The starting design was a 65-residue minibinder, with one strand and two helices, against an Acinetobacter protein of the BLUF family (sensors of blue light using FAD).

Target sequence: MGNTLTRLCYASQTVKEENAIRQDLMDILTEAVNFNQRHQVYGVLYYGGGKFFQCLEGDSEIVNPLFYEKITKDPRHTGVELLDLTEISDVKFGQWHMKYAPYDKAMLGFFNDRGISEFDPFILQEQGLEDFISYLLKV

Starting binder: QKNKILALSFPAGASPKEIRKAIKALEDQFFDYFPDSMSEEEKKEFKKQFKKLEKEAVEILKELQ

The predicted pose of the binder on its target:
């Protein structure tokens, strides 16, 4: 009777303008680092152009309430769209990444090939999510 | 500007030295993403917050072993 591991990915939009979001981003970073360390949650958080993409992996009894009870109710963003909720056998984002990768031509190309000129994780709901996750796992 | 992405990942099972490196990288990325839009006082305040985050992350690591 082991706990189920879950991968949960979502996209959302910030509420504040780019120049007013800095403290919110700092607070989100702090909360994510502290919570994820304590509860063995893994993943990534990307922010660009007023949009978030986040992937969370961990115990479903931790990840599901984190998303449905806290993240979706967080007033610092809006338009939260669940992109993936999948049972997994092992975490994929658990490795240390020493290298900063703020942007990659392949990632821009990924969206450009789908008719989008900028980082737009909301399109992943309709297409390309598995390819995007595979890209993220290789970097 | 709109094509910049800030990737916010934090390593699991890191040593204190690796945590300090990761927080420094996040700090550098944070300031690089928001160039010239902050006063010197704002920059100082965010540097304090990153220092506090570093200390908290190291303390949590020690609590977990």
């Amino acid at each position: 009777m082991g706990n189920t591991l879950t991968r949960l990915c979502y996209a959302s939009q910030t509420v504040k303008e780019e120049n007013a979001i800095r403290q919110d981003l700092m607070d989100i970073l702090t909360e994510a680092v502290n919570f994820n360390q304590r509860h063995q949650v893994y993943g990534v958080l990307y922010y660009g152009g007023g949009k978030f993409f986040q992937c969370l992996e961990g115990d479903s009894e931790i990840v599901n309430p984190l998303f449905y009870e806290k993240i979706t109710k967080d007033p610092r963003h809006t338009g939260v769209e669940l992109l993936d909720l999948t049972e997994i056998s092992d975490v994929k984002f658990g490795q240390w990444h020493m290298k900063y990768a703020p942007y990659d031509k392949a990632m821009l190309g990924f969206f450009n090939d789908r008719g989008i000129s900028e980082f737009d994780p909301f399109i992943l709901q309709e297409q390309g999510l598995e390819d995007f996750i595979s890209y993220l796992l290789k970097v | 500007q709109k094509n910049k992405i800030l990737a916010l990942s934090f390593p699991a099972g890191a040593s204190p030295k690796e945590i300090r490196k990761a927080i420094k990288a996040l700090e550098d990325q944070f300031f690089d993403y928001f160039p010239d839009s902050m006063s010197e006082e704002e920059k100082k305040e965010f540097k304090k917050q990153f220092k506090k985050l570093e200390k908290e992350a190291v303390e949590i690591l020690k609590e977990l072993q």

The binder's strand paired with a target strand, L6 and L8 making backbone hydrogen bonds to target Y47 and L45. Y33 in its first helix reached target E18 and G49, while the following loop and second helix lay along the target's helical surface from I21 to R38. All structures and outcomes here are computed predictions, with no affinity measurements behind them.

## Trial 1

I5V+E18Q+A22L scored above the starting design and became the current lead. In the binder's opening loop, the smaller V5 kept target Y46, M107 and F119 but let go of Y103. In the first helix, Q18 took over contact with target W96 from position 22. Binder F10 also gained a backbone hydrogen bond to target G43. That longer strand pairing may have helped, though no single swap can be credited.

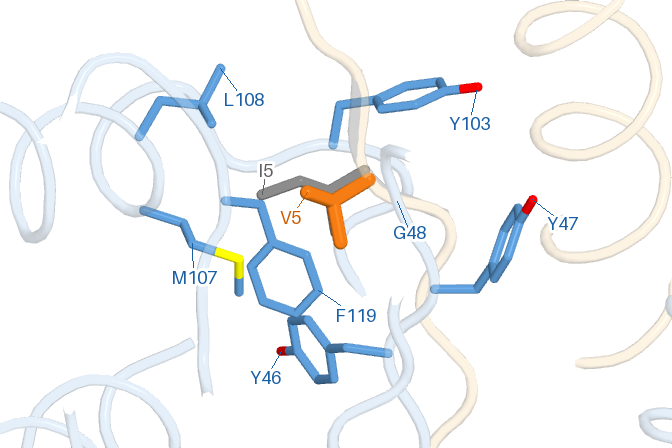
I5V near target Y46, M107 and F119, with the old side chain gray, the new one orange and target residues blue. Each close-up shows one of several predicted models, with close polar atoms joined by dashes; some don't hold up in repeat predictions, and the text doesn't count them.

## Trial 2

K4Y+S37Q scored below the current lead. Both swaps were in loops. Y4 added a backbone bond to target Y47, but Q37 lost the hydrogen bonds that serine had made to target R22. The strand's bonds to target L45 and G43 also disappeared, so the losses probably outweighed the gain.

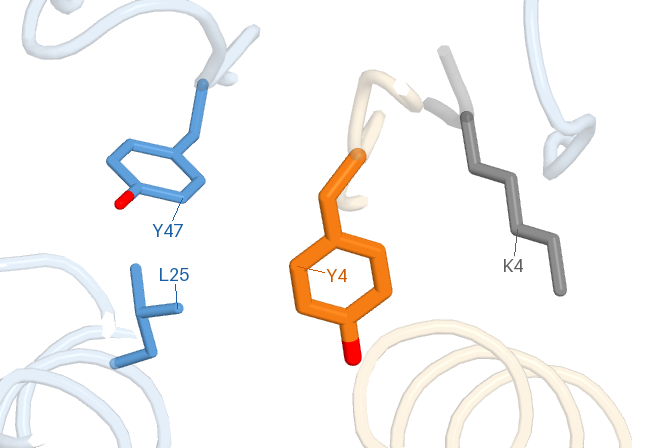
K4Y beside target L25 and Y47, with the old binder overlaid on the new pose.

## Trial 3

With K4L+Y33L+L61I, the design scored below the current lead. L4 reached target Y47 and Y100, and position 61 in the second helix still only grazed target Q37. L33 kept target Y47 but, lacking a hydroxyl, lost the hydrogen bonds to E18 and G49. The pose shifted, and binder L6 paired with target L45 instead of Y47, suggesting that the strand had slipped.

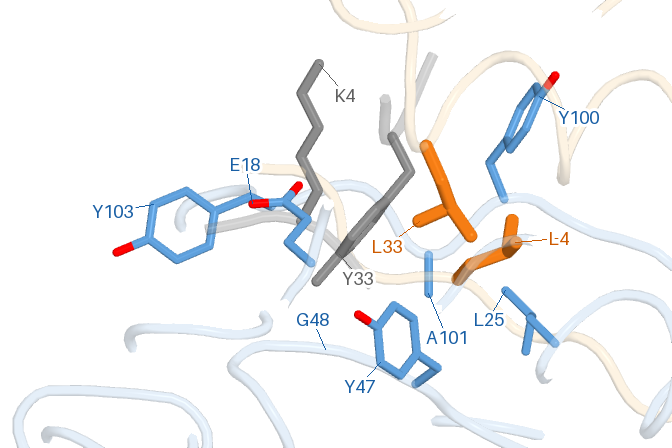
Y33L and K4L with target E18, Y47, G48 and Y100.

## Trial 4

K4Q+A25S scored below the current lead. Q4 was as peripheral as the lysine, and S25 in the first helix merely brushed target K99. The strand lost its backbone bonds to target Y47 and L45, a plausible cost that neither side chain's contacts explain.

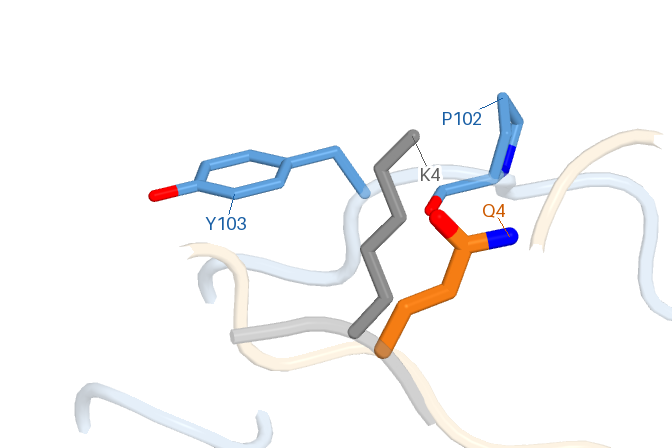
K4Q with target P102 and Y103.

## Trial 5

A7G+A14L scored above the current lead and replaced it, so both swaps joined those from trial 1. Glycine gave up the strand's packing against target Y46, while L14 brought a previously idle loop position onto target W96. Binder V5 gained target L108, and binder F10 gained target L45. Leucine suits a broad indole ring, and glycine may have let the strand settle, but their effects were not separated.

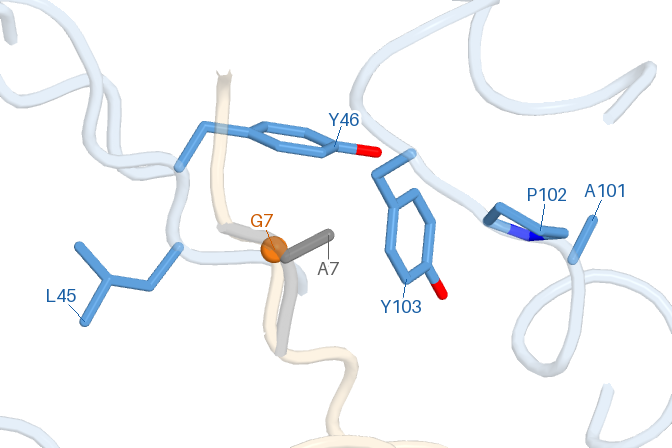
A7G near target L45, Y46 and Y103.

## Trial 6

The pair S9E+E63M scored far below the current lead. On the strand, E9 packed against target V44 and A101, putting a charge beside nonpolar residues. In the second helix, neutral M63 could not keep the salt bridge to target R38. Either could have hurt, as could binder P11 leaving target W96.

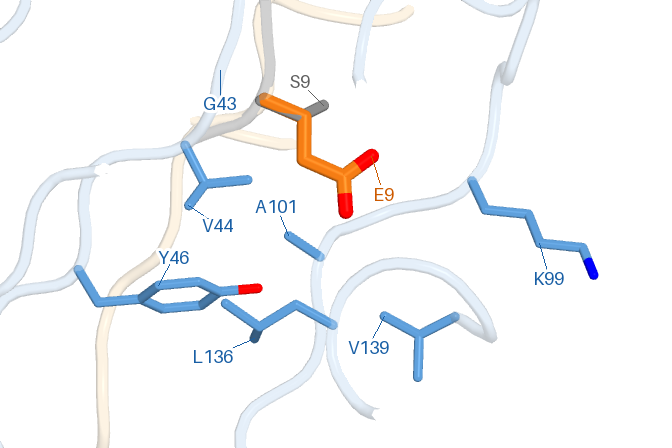
S9E among target G43, V44, Y46 and A101.

## Trial 7

N3P+S9K+E56I scored below the current lead. P3 in the opening loop gained target L108, and K9 lay against target V44 and W96 while hydrogen bonding to Y103. In the second helix, I56 lost the hydrogen bond to target N34. That loss, or the cost of partly burying lysine, may have outweighed the added packing.

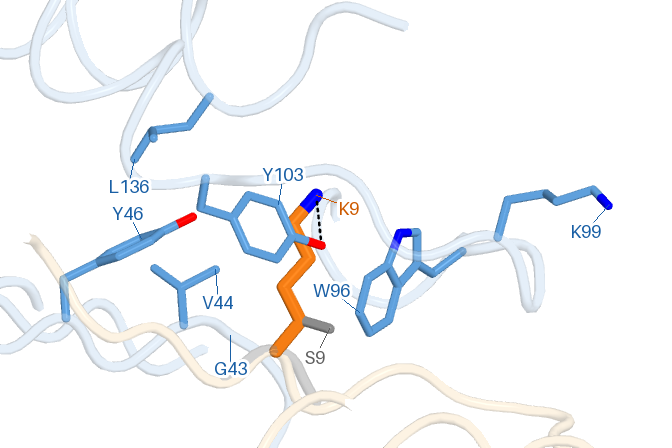
S9K with target V44, W96 and Y103.

## Trial 8

K2I+P11A+E42M scored far below the current lead. The variant could not be placed reliably, so its contacts are unknown. Beforehand, K2 had no lasting partner, P11 in the loop after the strand rested on target Q95 and W96, and E42 in the second helix formed a salt bridge with target R22. Losing the proline's rigidity or the glutamate's charge seems the likeliest cause.

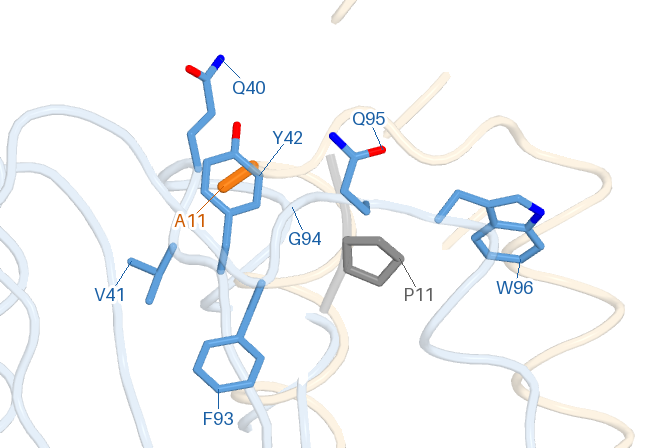
P11A near target Y42, Q95 and W96, with the variant overlaid on the earlier pose.

## Trial 9

S9F+G13N+A25N scored about level with the current lead and was not kept. F9 packed against target V44, Y46, M98 and A101, where serine had done little, and neither asparagine found a steady partner. The gain was perhaps offset by binder F10 leaving target L45 and binder L22 leaving target W96.

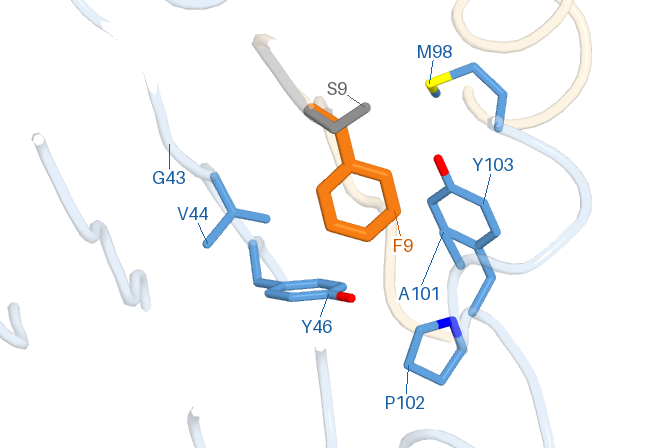
S9F with target V44, Y46, M98 and A101.

## Trial 10

The combination V5I+L14I+L22F scored below the current lead. I5 kept valine's partners except target D104. Both leucines had been resting on target W96, but I14 made no lasting contact and F22 turned toward target V33 and Y100. Uncovering that tryptophan is a reasonable explanation, even though all three swaps stayed hydrophobic.

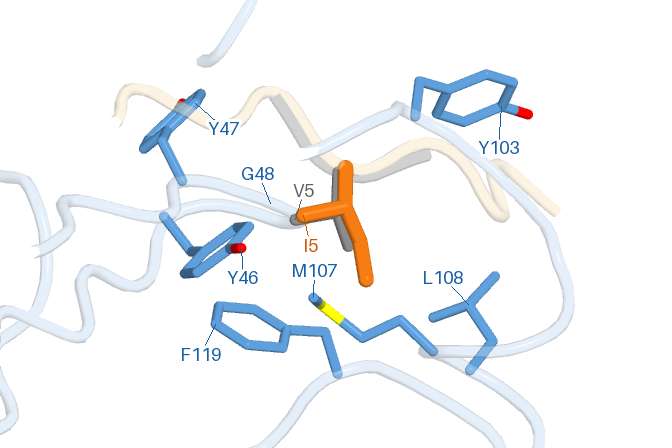
V5I beside target Y46, M107, L108 and F119.

## Trial 11

L8W+A57I scored below the current lead. On the strand, W8 retained target L29 and the backbone bond to L45 but lost V33. In the second helix, I57 picked up target V33 while losing the backbone bond to Q37. The bulkier pair probably fitted this surface less well.

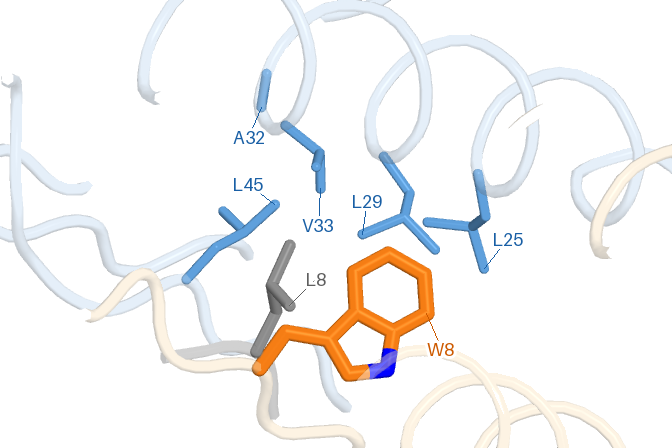
L8W among target L29, V33 and L45.

## Trial 12

With P11S+Y33W, the design scored far below the current lead. S11 stayed on target W96 and bonded to the backbone of G94, but left Q95. W33 kept only target Y47, losing tyrosine's hydrogen bonds to E18 and G49. An aromatic ring alone may be insufficient there, although a looser loop without proline could also have contributed.

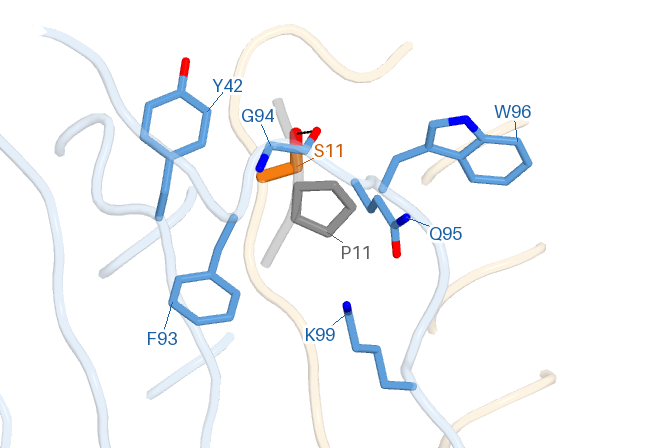
P11S near target G94, Q95 and W96.

## Trial 13

S9F+A25N+F46Y roughly tied with the current lead, which stayed in place. F9 met target V44, F93 and W96, and N25 reached target Y100. In the second helix, Y46 preserved phenylalanine's packing and added a hydrogen bond to the backbone of target Q23. Binder L14 and L22 both came off target W96, possibly cancelling those gains.

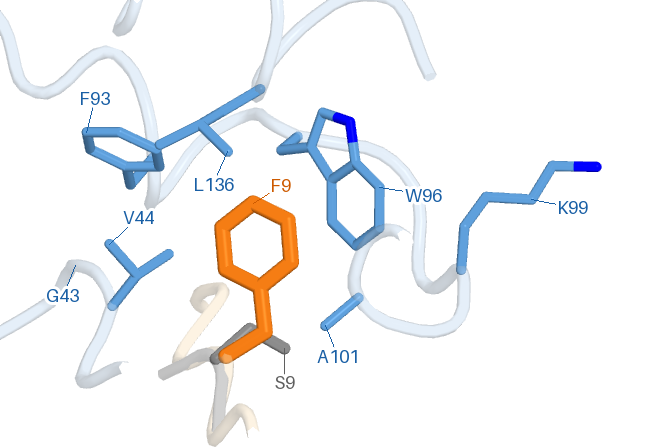
S9F with target V44, F93 and W96.

## Trial 14

S9F+F10L+A12P scored about the same as the current lead and was not carried forward. On the strand, L10 kept only target V33 from phenylalanine's broad patch and lost the bond to G43. In the next loop, P12 gained target Q40 and V41 but lost the backbone bond to G94. F9 now covered target N36, Y42, G43 and V44, so one ring may have stood in for the other.

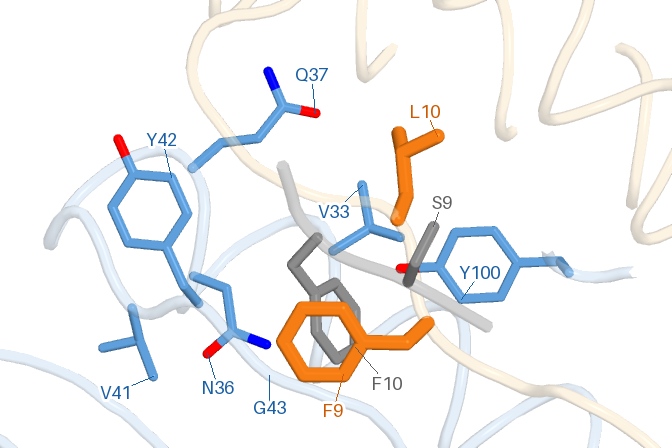
F10L and S9F near target V33, N36 and Y42, with the old binder overlaid on the new pose.

## Trial 15

Q29Y+Y33V+L64Y scored far below the current lead. Y29 in the first helix gained target Y100 and A101, and Y64 at the end of the second gained target Q40. The short V33, however, hardly reached target Y47 and lost the bonds to E18 and G49. That looks like the main cost, though it was not isolated.

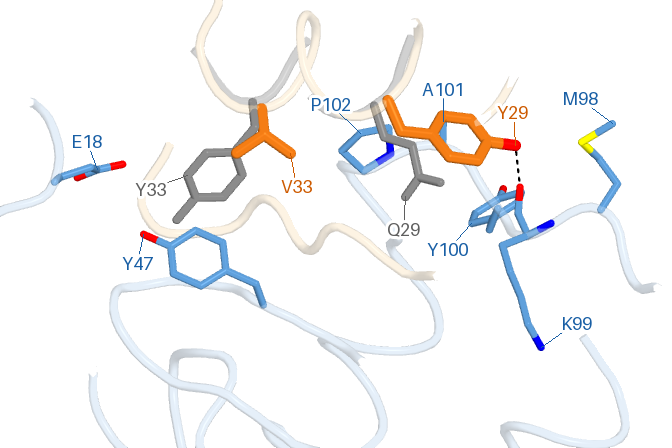
Y33V and Q29Y with target E18, Y47, Y100 and A101.

## Trial 16

The set F10Y+L26N+Q49F scored far below the current lead. The pose shifted, with Y10 against target L5, Y42 and V91. In the first helix, polar N26 traded packing on target L29 for a bond to the backbone of M98. In the second, F49 kept target M26 but lost the bond to Q23. Binder V5 also left target Y46, M107 and L108, suggesting that the damage spread across the interface.

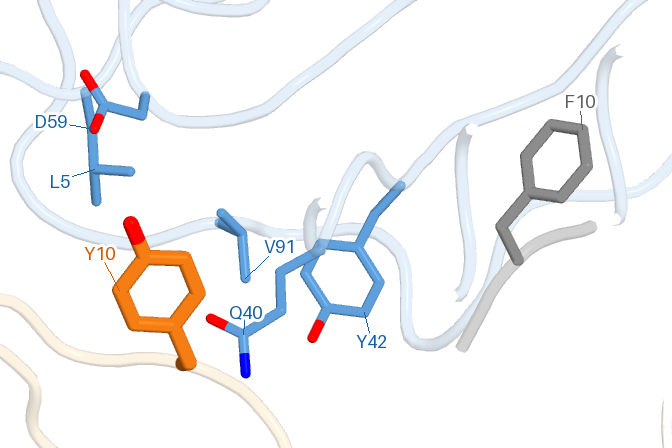
F10Y near target L5, Y42 and V91, with the old binder overlaid on the new pose.

## Trial 17

G7I+Q29I scored far below the current lead. Both positions had made only glancing contact, and now I7 packed against target Y46 and I29 against target Y100. Yet binder F10 lost target Y42, and binder A12 lost its packing and backbone bond with target G94. The added bulk may have displaced the strand's far end.

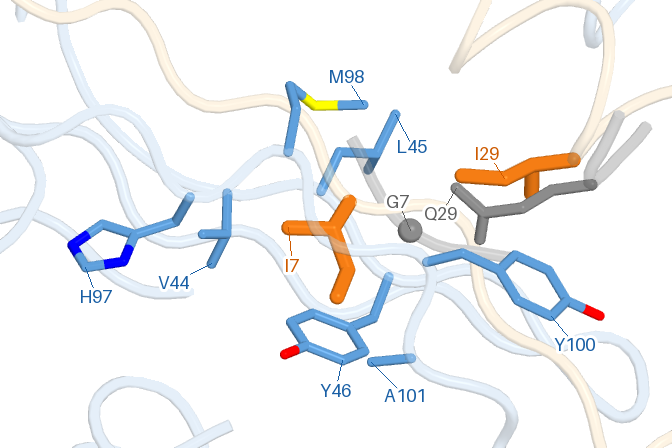
G7I and Q29I with target L45, Y46 and Y100.

## Trial 18

V5A+S37W+E42G scored far below the current lead. The binder took a different pose, with A5 on target Y100, away from valine's hydrophobic patch. W37 lay on target T30 and N34, and neither it nor G42 held target R22. Removing anchors in two separate regions probably let the binder move.

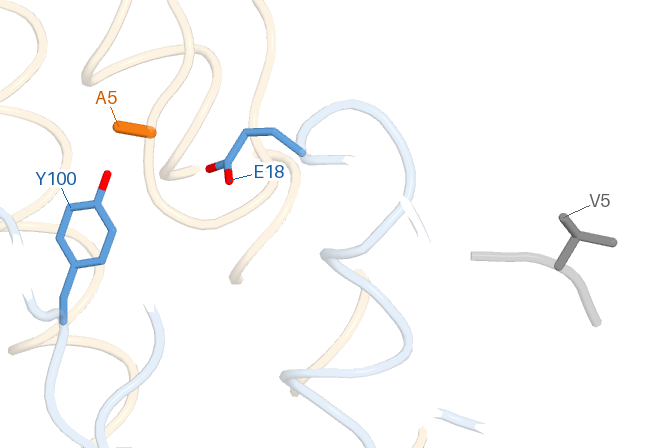
V5A with target E18 and Y100, with the old binder overlaid on the new pose.

## The resulting design

The best design came from trial 5, carried I5V+A7G+A14L+E18Q+A22L and scored far above the start, with a confidently predicted interface.

Final binder: QKNKVLGLSFPAGLSPKQIRKLIKALEDQFFDYFPDSMSEEEKKEFKKQFKKLEKEAVEILKELQ

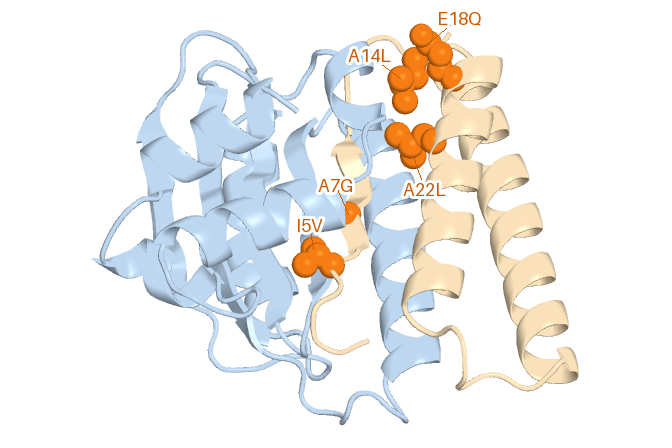
The whole complex, with the target pale blue, the binder pale orange and side chains changed from the start shown as orange spheres.

## What this target wants

The predictions favor a binder strand whose L6, L8 and F10 pair with target Y47, L45 and G43, followed by P11 and an A12 that bonds to target G94. They favor valine at binder position 5 for the target's Y46, M107, L108 and F119 patch, a small residue at position 7, and L14, Q18 and L22 around target W96. Binder F10 supplies broad packing, although leucine was tolerated there alongside F9 and P12.

Elsewhere, the favored binder keeps Y33 for its hydrogen bonds to target E18 and G49, and covers the target's helical surface with hydrophobic L26, F30, F34, F46 and L53. Polar partners border that surface: binder S37 and E42 for target R22, and binder Q49, E56 and E63 for target Q23, N34 and R38, respectively.

The predictions argue against replacing binder Y33, putting a charge at position 9, adding bulk at 7 or 8, or trading those polar partners for hydrophobic residues. Since every trial combined swaps, these preferences are inferences, but new packing repeatedly failed to make up for lost hydrogen bonds and salt bridges.